Engineer: The target's only tryptophan sits on a strand just before a loop rich in acids and leucines. The protein is a DUF2442 domain-containing protein from Methylobacteriaceae, with this sequence: MSIFDQYQTEREFDVEIEGIRYVGNVEVTYDIVPGEDVSGRPRPRFEFFPFGNVVVEWIDDDEGPGLLLDDDPTAVALLDVLDTPAERYEIEVQHRFPAEEGDA

The starting design is a 94-residue minibinder: SLSEREKKIVIKILKKVLKKLSYNLVKFTLRAVKLVVEYVNGEEKYRKKMSKIVRKLLKKVGYSEKEIDEVVEIMNKYNMFDEFVELVEERVNQ

Co-folded model of the target and the binder:
């Protein structure tokens, strides 16, 4: 069961919240566990933890780069935008089909 | 000397903290400190940003506000943030 494990990756983001642009990376952790489709055939499932800590590159000089932990109000606002079913699906696709042709 | 003793104590604390943190959080910390080194202009802003990162890590492992203040004060007094960056890099590369 070598594929059934816990995985961690980073997702780049470039989003705007209330007129402020946030550029950075978010920590994402997920498990791949055994599962079945409706026909009973093996179909591994991705089980995501809530998206985690954030590294931000600020555009405003006063705020600049920083580390935000899960309890930071700015991180909470960013995670509300970033941690979505669509984003989780994109991470699943990236895991199954890494953007490689060489090394990406 | 007193300065060398204070520095050694802080270095030991930082090493202990970095070992207690999850490897992924230390990798994320490395990314953050490198961005501060690269993009933050001015010594005052650099020290403020680095101090905030250190405070968050110490708080994460359970240090009190008083203990955190003491460590960060010593780090600012002796400008120990380059050493901190090196310790983070060392931990990631273990």
């Amino acid at each position: 069961m070598s594929i059934f494990d816990q995985y961690q990756t980073e997702r780049e983001f470039d989003v705007e919240i209330e007129g402020i642009r946030y550029v950075g990376n978010v920590e994402v952790t997920y498990d791949i566990v055994p599962g079945e489709d409706v026909s009973g055939r093996p179909r591994p499932r991705f089980e995501f933890f809530p998206f985690g800590n954030v590294v931000v590159e600020w555009i405003d000089d006063d705020e600049g780069p920083g580390l935000l932990l899960d309890d930071d109000p700015t991180a909470v606002a960013l995670l509300d935008v970033l941690d979505t079913p669509a984003e989780r699906y994109e991470i699943e696709v990236q895991h199954r089909f890494p953007a490689e042709e060489g090394d990406a | 000397s007193l300065s060398e003793r204070e520095k050694k104590i802080v270095i030991k604390i930082l090493k202990k903290v970095l070992k207690k943190l999850s490897y992924n959080l230390v990798k994320f910390t490395l990314r953050a400190v490198k961005l501060v080194v690269e993009y933050v202009n001015g010594e005052e802003k650099y020290r403020k940003k680095m101090s905030k990162i250190v405070r968050k890590l110490l708080k994460k492992v359970g240090y009190s506000e008083k203990e955190i203040d003491e460590v960060v004060e010593i780090m600012n007094k002796y400008n120990m943030f380059d050493e901190f960056v090196e310790l983070v890099e060392e931990r990631v590369n273990q």

Analyst: Every structure and binding outcome here is predicted rather than measured. The binder's second helix lies across the target's strands, and its third follows that loop. Mutations are always in the binder, and the partners they touch are always in the target.

Engineer: The first candidate changes Phe28 to Leu, Leu35 to Met, Lys56 to Tyr and Leu57 to Trp. Phe28 covers a strand patch formed by target Glu10, Asn25 through Glu27 and Asn53 through Val55. Leu35 meets Glu57 and Pro65, Lys56 pairs with Asp72, and Leu57 grazes Leu67. Would this count as affinity maturation?

Analyst: No, it sharply erodes predicted affinity, leaving no reliable pose. Leucine may cover the patch less well than a ring, but any of the four could be responsible.

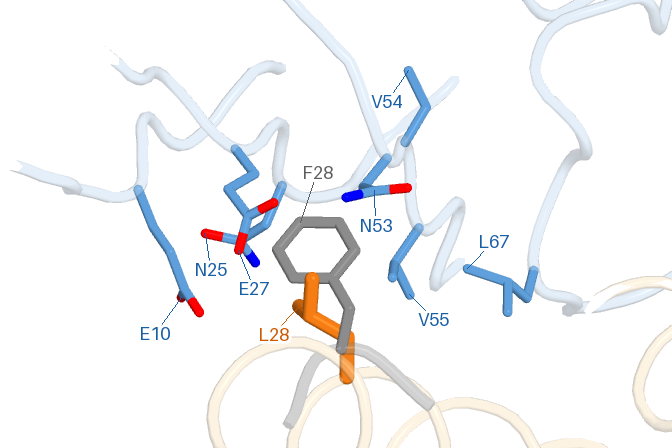
Phe28 to Leu near target Glu10, Asn25 and Val55, with the old side chain gray, the new one orange and target residues blue. Throughout, dashed lines are the polar contacts of just the one model drawn; a bond that most other predictions lack is treated as absent in the text.

Engineer: Next come Leu25 to Asp, Lys49 to Glu and Lys56 to Ile. Leu25 rests on target Asn53, and both lysines hydrogen-bond to the target loop's backbone. How does this stack up against the working design?

Analyst: Far behind on predicted binding, with no dependable placement. Adding two acids and removing two lysines plausibly brings repulsion from this acidic surface.

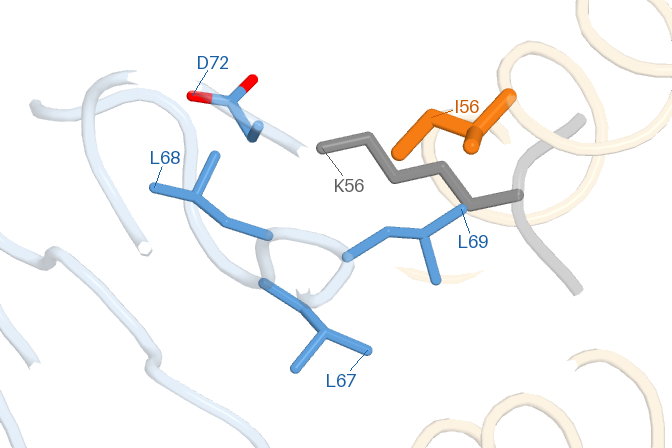
Lys56 to Ile beside target Leu67, Leu69 and Asp72.

Engineer: Take Phe28 to Gln on the strand patch, Val40 to Leu in the binder loop touching target Pro65, and Arg47 to Lys, which has no steady partner. What is the expected affinity change?

Analyst: A predicted decrease, and the pose is uncertain. Losing aromatic cover on the patch is a likely cause, though it isn't isolated.

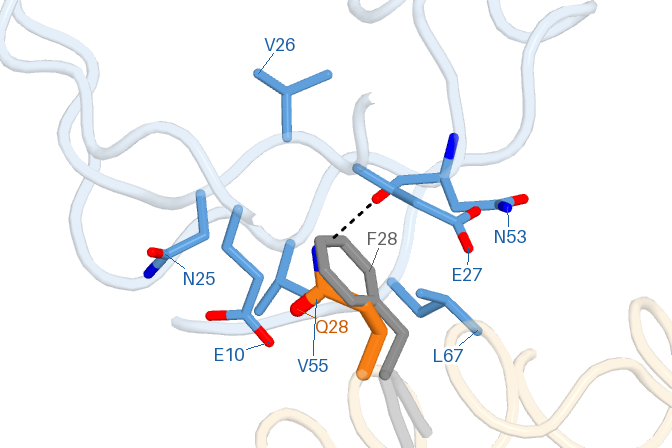
Phe28 to Gln among target Glu10, Asn25, Glu27 and Val55.

Engineer: Assume Arg31 to Gln, Ala32 to Arg and Lys60 to Arg. Arg31 forms a salt bridge with target Glu10, Ala32 sits against Val55 and Leu67, and Lys60 against Leu69. Is binding predicted to drop?

Analyst: Yes, it's predicted to drop steeply. No clear pose emerges, but glutamine cannot keep the salt bridge, and a long, charged arginine may fit poorly in alanine's hydrophobic spot.

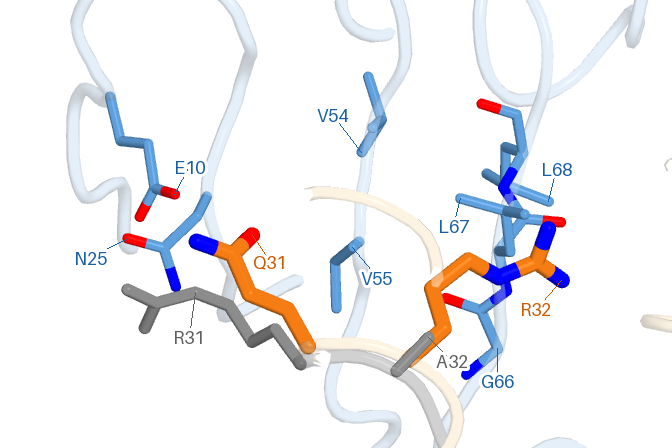
Ala32 to Arg and Arg31 to Gln, overlaid on the earlier pose near target Glu10, Val55 and Leu67.

Engineer: Now Leu25 to Phe, Tyr39 to Phe, Lys45 to Arg and Lys60 to Gly. Leu25 and Lys60 contact target Asn53 and Leu69, while Tyr39 and Lys45 only brush Pro65 and Asp62. Would these mature affinity?

Analyst: No, modelled affinity erodes badly, and the placement is unresolved. Glycine removes the side chain facing Leu69 and may loosen the third helix, although the blame could be shared.

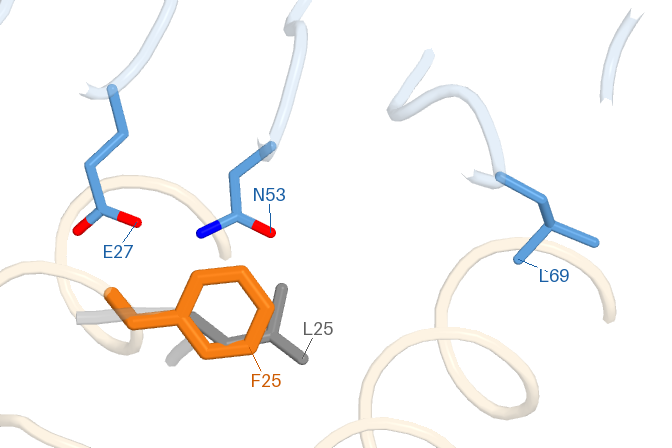
Leu25 to Phe near target Glu27, Asn53 and Leu69.

Engineer: How does Val40 to Ile alone, at the contact with target Pro65, compare with the working design?

Analyst: It falls behind in predicted binding and has no trustworthy pose. The contacts don't explain why one extra carbon matters.

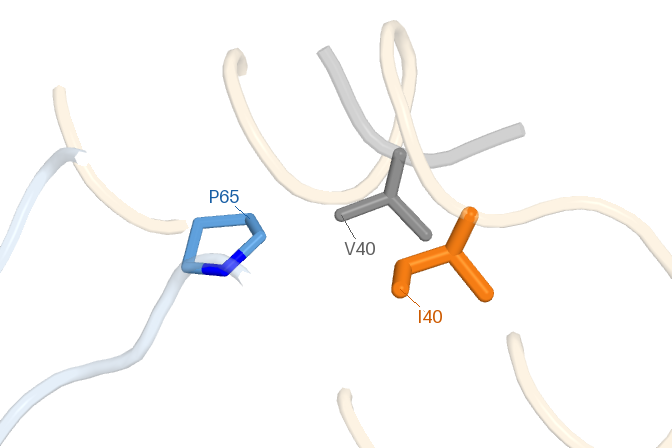
Val40 to Ile beside target Pro65.

Engineer: Leu57, in the third helix, only skims target Leu67. What affinity change is expected from Leu57 to Val?

Analyst: A large predicted decrease, with no settled pose. So light a contact hardly accounts for it. Valine is shorter and less suited to helices, so it may disturb the binder's own structure.

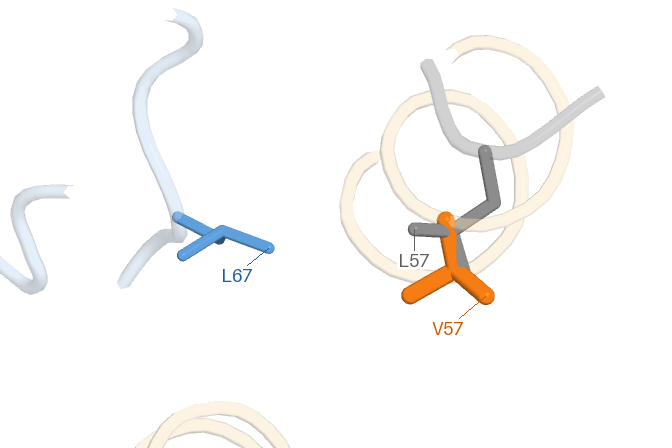
Leu57 to Val beside target Leu67.

Engineer: Suppose Arg31 to Gln, Ala32 to Met and Lys56 to Gly. Arg31 and Lys56 pair with target Glu10 and Asp72, and Ala32 faces Val55 and Leu67. Is binding predicted to fall?

Analyst: Yes, it's predicted to fall a long way, and the complex is poorly defined. Losing both salt bridges could do that, as could crowding from the long methionine.

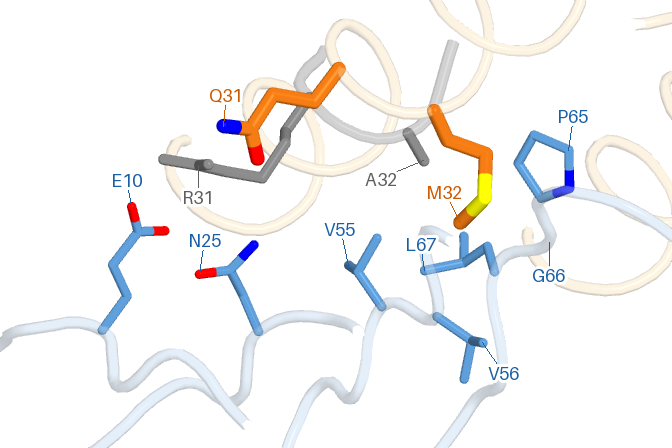
Ala32 to Met and Arg31 to Gln near target Glu10, Val55 and Leu67.

Engineer: Consider Phe28 to Asn, Arg31 to Pro, Lys56 to Ile and Lys60 to Glu. The first two positions touch the target's strands, the others its Leu69. Is that an affinity-maturing set?

Analyst: No, it heavily erodes computed affinity and gives no credible pose. Proline probably disrupts the second helix, while the patch loses its ring and a new acid faces the acidic loop.

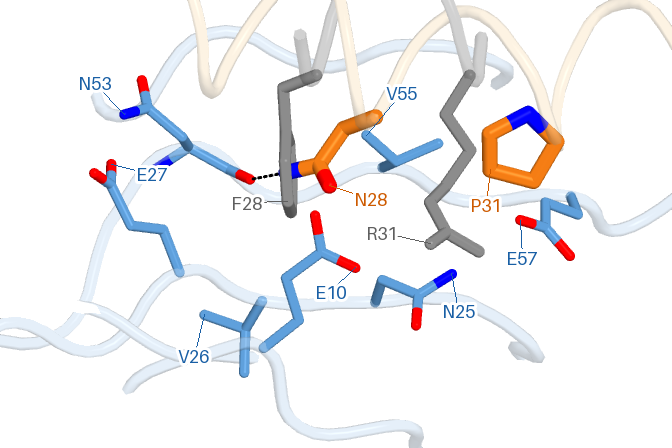
Phe28 to Asn and Arg31 to Pro near target Glu10, Asn25 and Val55.

Engineer: Another candidate has Leu25 to Phe, Phe28 to Ile, Thr29 to Val and Leu35 to Phe, all in the second helix. Leu25 and Phe28 share target Asn53, Thr29 grazes Leu67, and Leu35 meets Glu57 and Pro65. Where does it stand against the working design?

Analyst: Far behind, by prediction. Without a reliable pose the cause is unclear, though isoleucine may be a poor substitute for a flat ring on the patch.

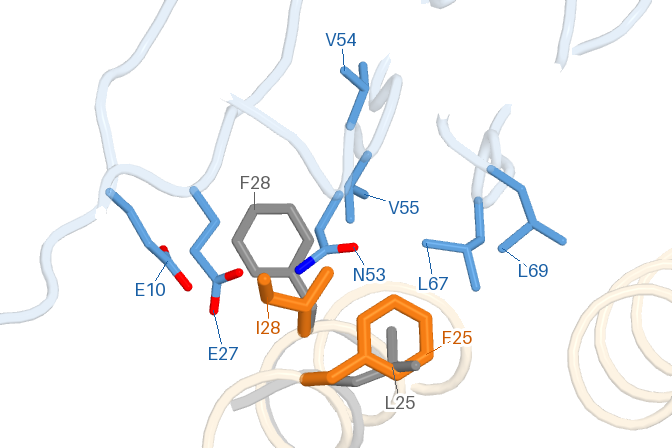
Phe28 to Ile and Leu25 to Phe near target Glu27, Asn53 and Val55.

Engineer: Lys49, in the third helix, hydrogen-bonds to the backbone of target Glu63 and Pro65. What is the expected affinity change for Lys49 to Gln?

Analyst: A predicted increase, so this becomes the working design. Gln49 keeps the bond to Glu63, and binder Arg31 gains one to target Asn25. A backbone partner needs no charge, and the shorter amide may let the helices settle better.

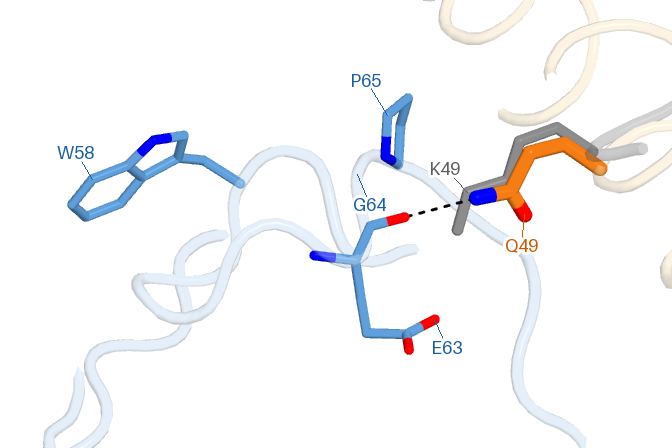
Lys49 to Gln near target Trp58, Glu63 and Pro65.

Engineer: On that background, assume Arg31 to Lys, Ala32 to Leu, Val40 to Thr and Ile53 to Gln. Arg31 engages target Glu10, Asn25 and Val55, Val40 touches Pro65, and Ala32 and Ile53 share Leu67. Is binding predicted to drop?

Analyst: Yes, the predicted drop is large, with no firm placement. Leucine may be too bulky at position 32, and the polar replacements may weaken hydrophobic contact with the target's loop.

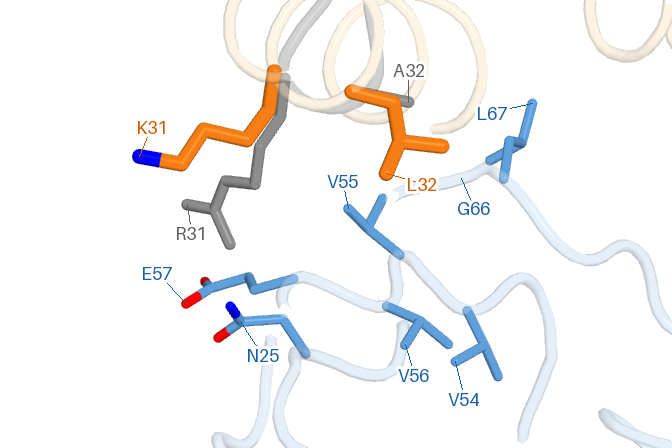
Arg31 to Lys and Ala32 to Leu, overlaid on the earlier pose near target Asn25, Val55 and Leu67.

Engineer: Next are Asn24 to Phe, Leu25 to Ile, Leu35 to Asn and Val40 to Leu. Asn24 now touches target Gln8 and hydrogen-bonds to Glu27. Leu25 meets Asn53, and Leu35 and Val40 share Pro65. Would this mature affinity?

Analyst: Yes, predicted affinity matures, and all four carry forward. The pose shifts: Phe24 takes over the strand patch, while Phe28 leaves target Val26, Glu27 and Asn53 and reaches Glu57. Asn35 bonds to Glu57's backbone and lies against Pro65 and that lone tryptophan, Trp58. Leu40 keeps Pro65, Ile25 makes only glancing contacts, and binder Lys27 pairs with Glu10. The new ring may drive the shift, but no candidate tests it alone.

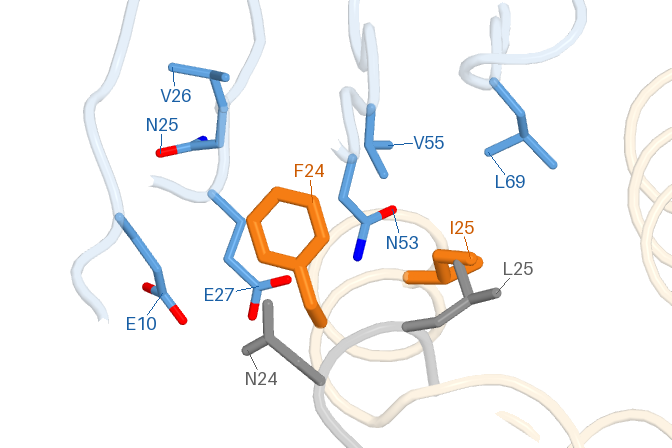
Asn24 to Phe and Leu25 to Ile near target Glu10, Glu27, Asn53 and Val55.

Engineer: Then Phe24 to Leu, Lys27 to Arg, Lys52 to Ser and Lys59 to Tyr. Phe24 holds the patch, Lys27 and Lys52 pair with target Glu10 and Glu63, and Lys59 brushes Asp71. How does this stack up against the working design?

Analyst: Far behind on modelled binding. Leu24 reaches only Glu27, and Ser52 loses the salt bridge, although Arg27 keeps Glu10 and Tyr59 leans on Asp71. The shrunken coverage again suggests that the patch prefers a ring.

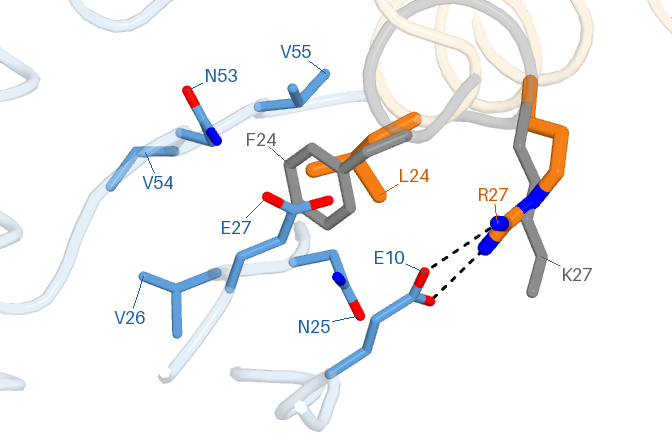
Phe24 to Leu and Lys27 to Arg near target Glu10, Glu27 and Val55.

Engineer: Take Phe28 to Ala, Ala32 to Val and Gly42 to Glu. Phe28 now contacts target Glu10, Asn25, Val55 and Glu57, Ala32 meets Glu57 and Leu67, and Gly42 sits in a loop without a steady partner. What affinity change is expected?

Analyst: A predicted increase, and all three join the working design. Ala28 retains Val55 and Glu57, Val32 adds Gly66, and Glu42 stays unengaged. Binder Arg31 now pairs with Glu57, and Leu40 and Lys45 reach Glu63, though Asn35's backbone bond and Lys52's salt bridge go. With Phe24 on the patch, the older ring is probably dispensable, and compact valine seems to fit the shifted pose.

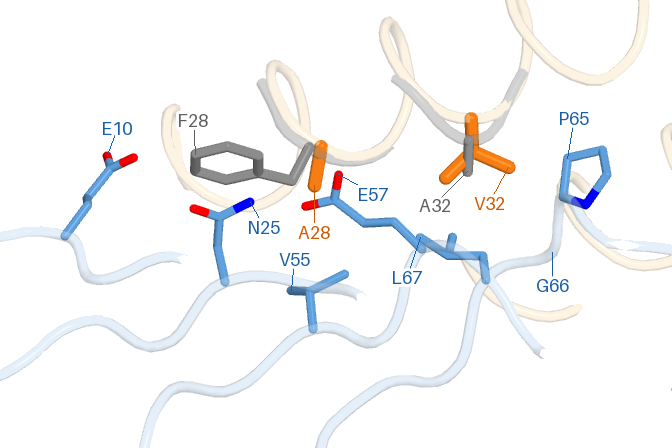
Phe28 to Ala and Ala32 to Val near target Val55, Glu57, Gly66 and Leu67.

Engineer: Assume Phe24 to Tyr on the patch, plus Ile25 to Ser, Tyr39 to Arg and Ile53 to Trp. Ile25 skims target Val55 and Leu69, Tyr39 rests on Trp58, and Ile53 on Leu67. Is binding predicted to drop?

Analyst: Yes, it's predicted to drop severely, with no convincing pose. The added hydroxyl may not suit the patch, or tryptophan may crowd Leu67; the effects can't be separated.

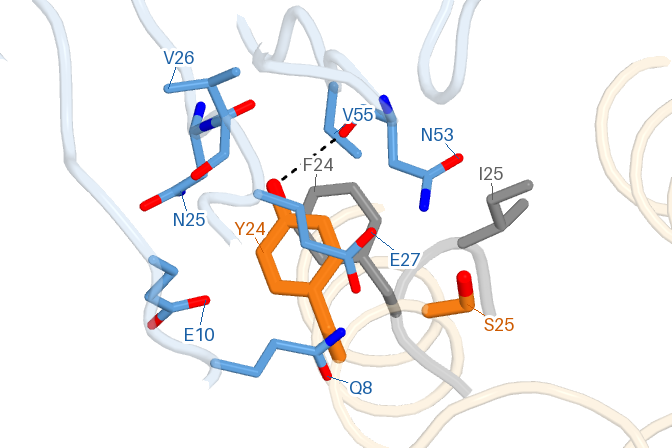
Phe24 to Tyr and Ile25 to Ser near target Glu10, Glu27, Asn53 and Val55.

Engineer: Consider Val32 to Lys, Val36 to Trp and Leu40 to Asn. Val32 touches target Glu57, Gly66 and Leu67, while Val36 and Leu40 share Pro65. Would these be affinity-maturing?

Analyst: No, they greatly erode predicted affinity, and the placement becomes uncertain. Charge, bulk and polarity probably spoil the close hydrophobic fit along the target's loop.

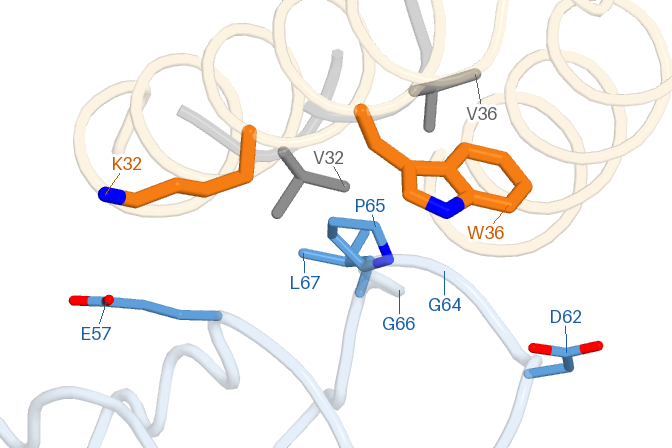
Val32 to Lys and Val36 to Trp near target Glu57, Pro65 and Leu67.

Engineer: Which design comes out best overall?

Analyst: The one carrying Asn24 to Phe, Leu25 to Ile, Phe28 to Ala, Ala32 to Val, Leu35 to Asn, Val40 to Leu, Gly42 to Glu and Lys49 to Gln. It is predicted to bind far better than the start: SLSEREKKIVIKILKKVLKKLSYFIVKATLRVVKNVVEYLNEEEKYRKQMSKIVRKLLKKVGYSEKEIDEVVEIMNKYNMFDEFVELVEERVNQ

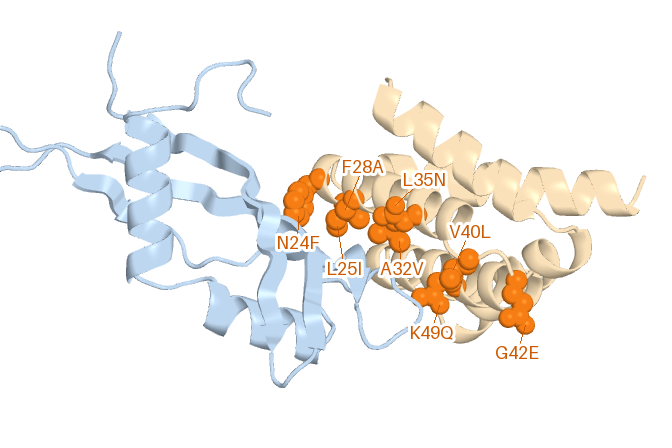
The whole final complex, with the target pale blue, the binder pale orange and side chains that differ from the start as orange spheres.

Engineer: So what does this target want from a binder?

Analyst: The predictions favor a phenylalanine on the strand patch, supplied here by binder Phe24, followed by compact side chains at 28 and 32. They favor aliphatic contact with the target's loop, with Val36 and Leu40 on Pro65, and Ile53 and Leu57 on Leu67. Binder Asn35 and Tyr39 meet Trp58, and a neutral amide at 49 bonds to the loop's backbone. Around these, binder Lys27, Arg31, Lys45, Lys59 and Lys60 pair with target Glu10, Glu57, Glu63, Asp71 and Asp70, respectively.

They disfavor leaving the patch without a ring, long side chains at 32, and acids facing the acidic loop, though all three lessons are inferred from combined mutations. The only losses traced to single mutations are Val40 to Ile and the larger one from Leu57 to Val, both predicted in the starting design.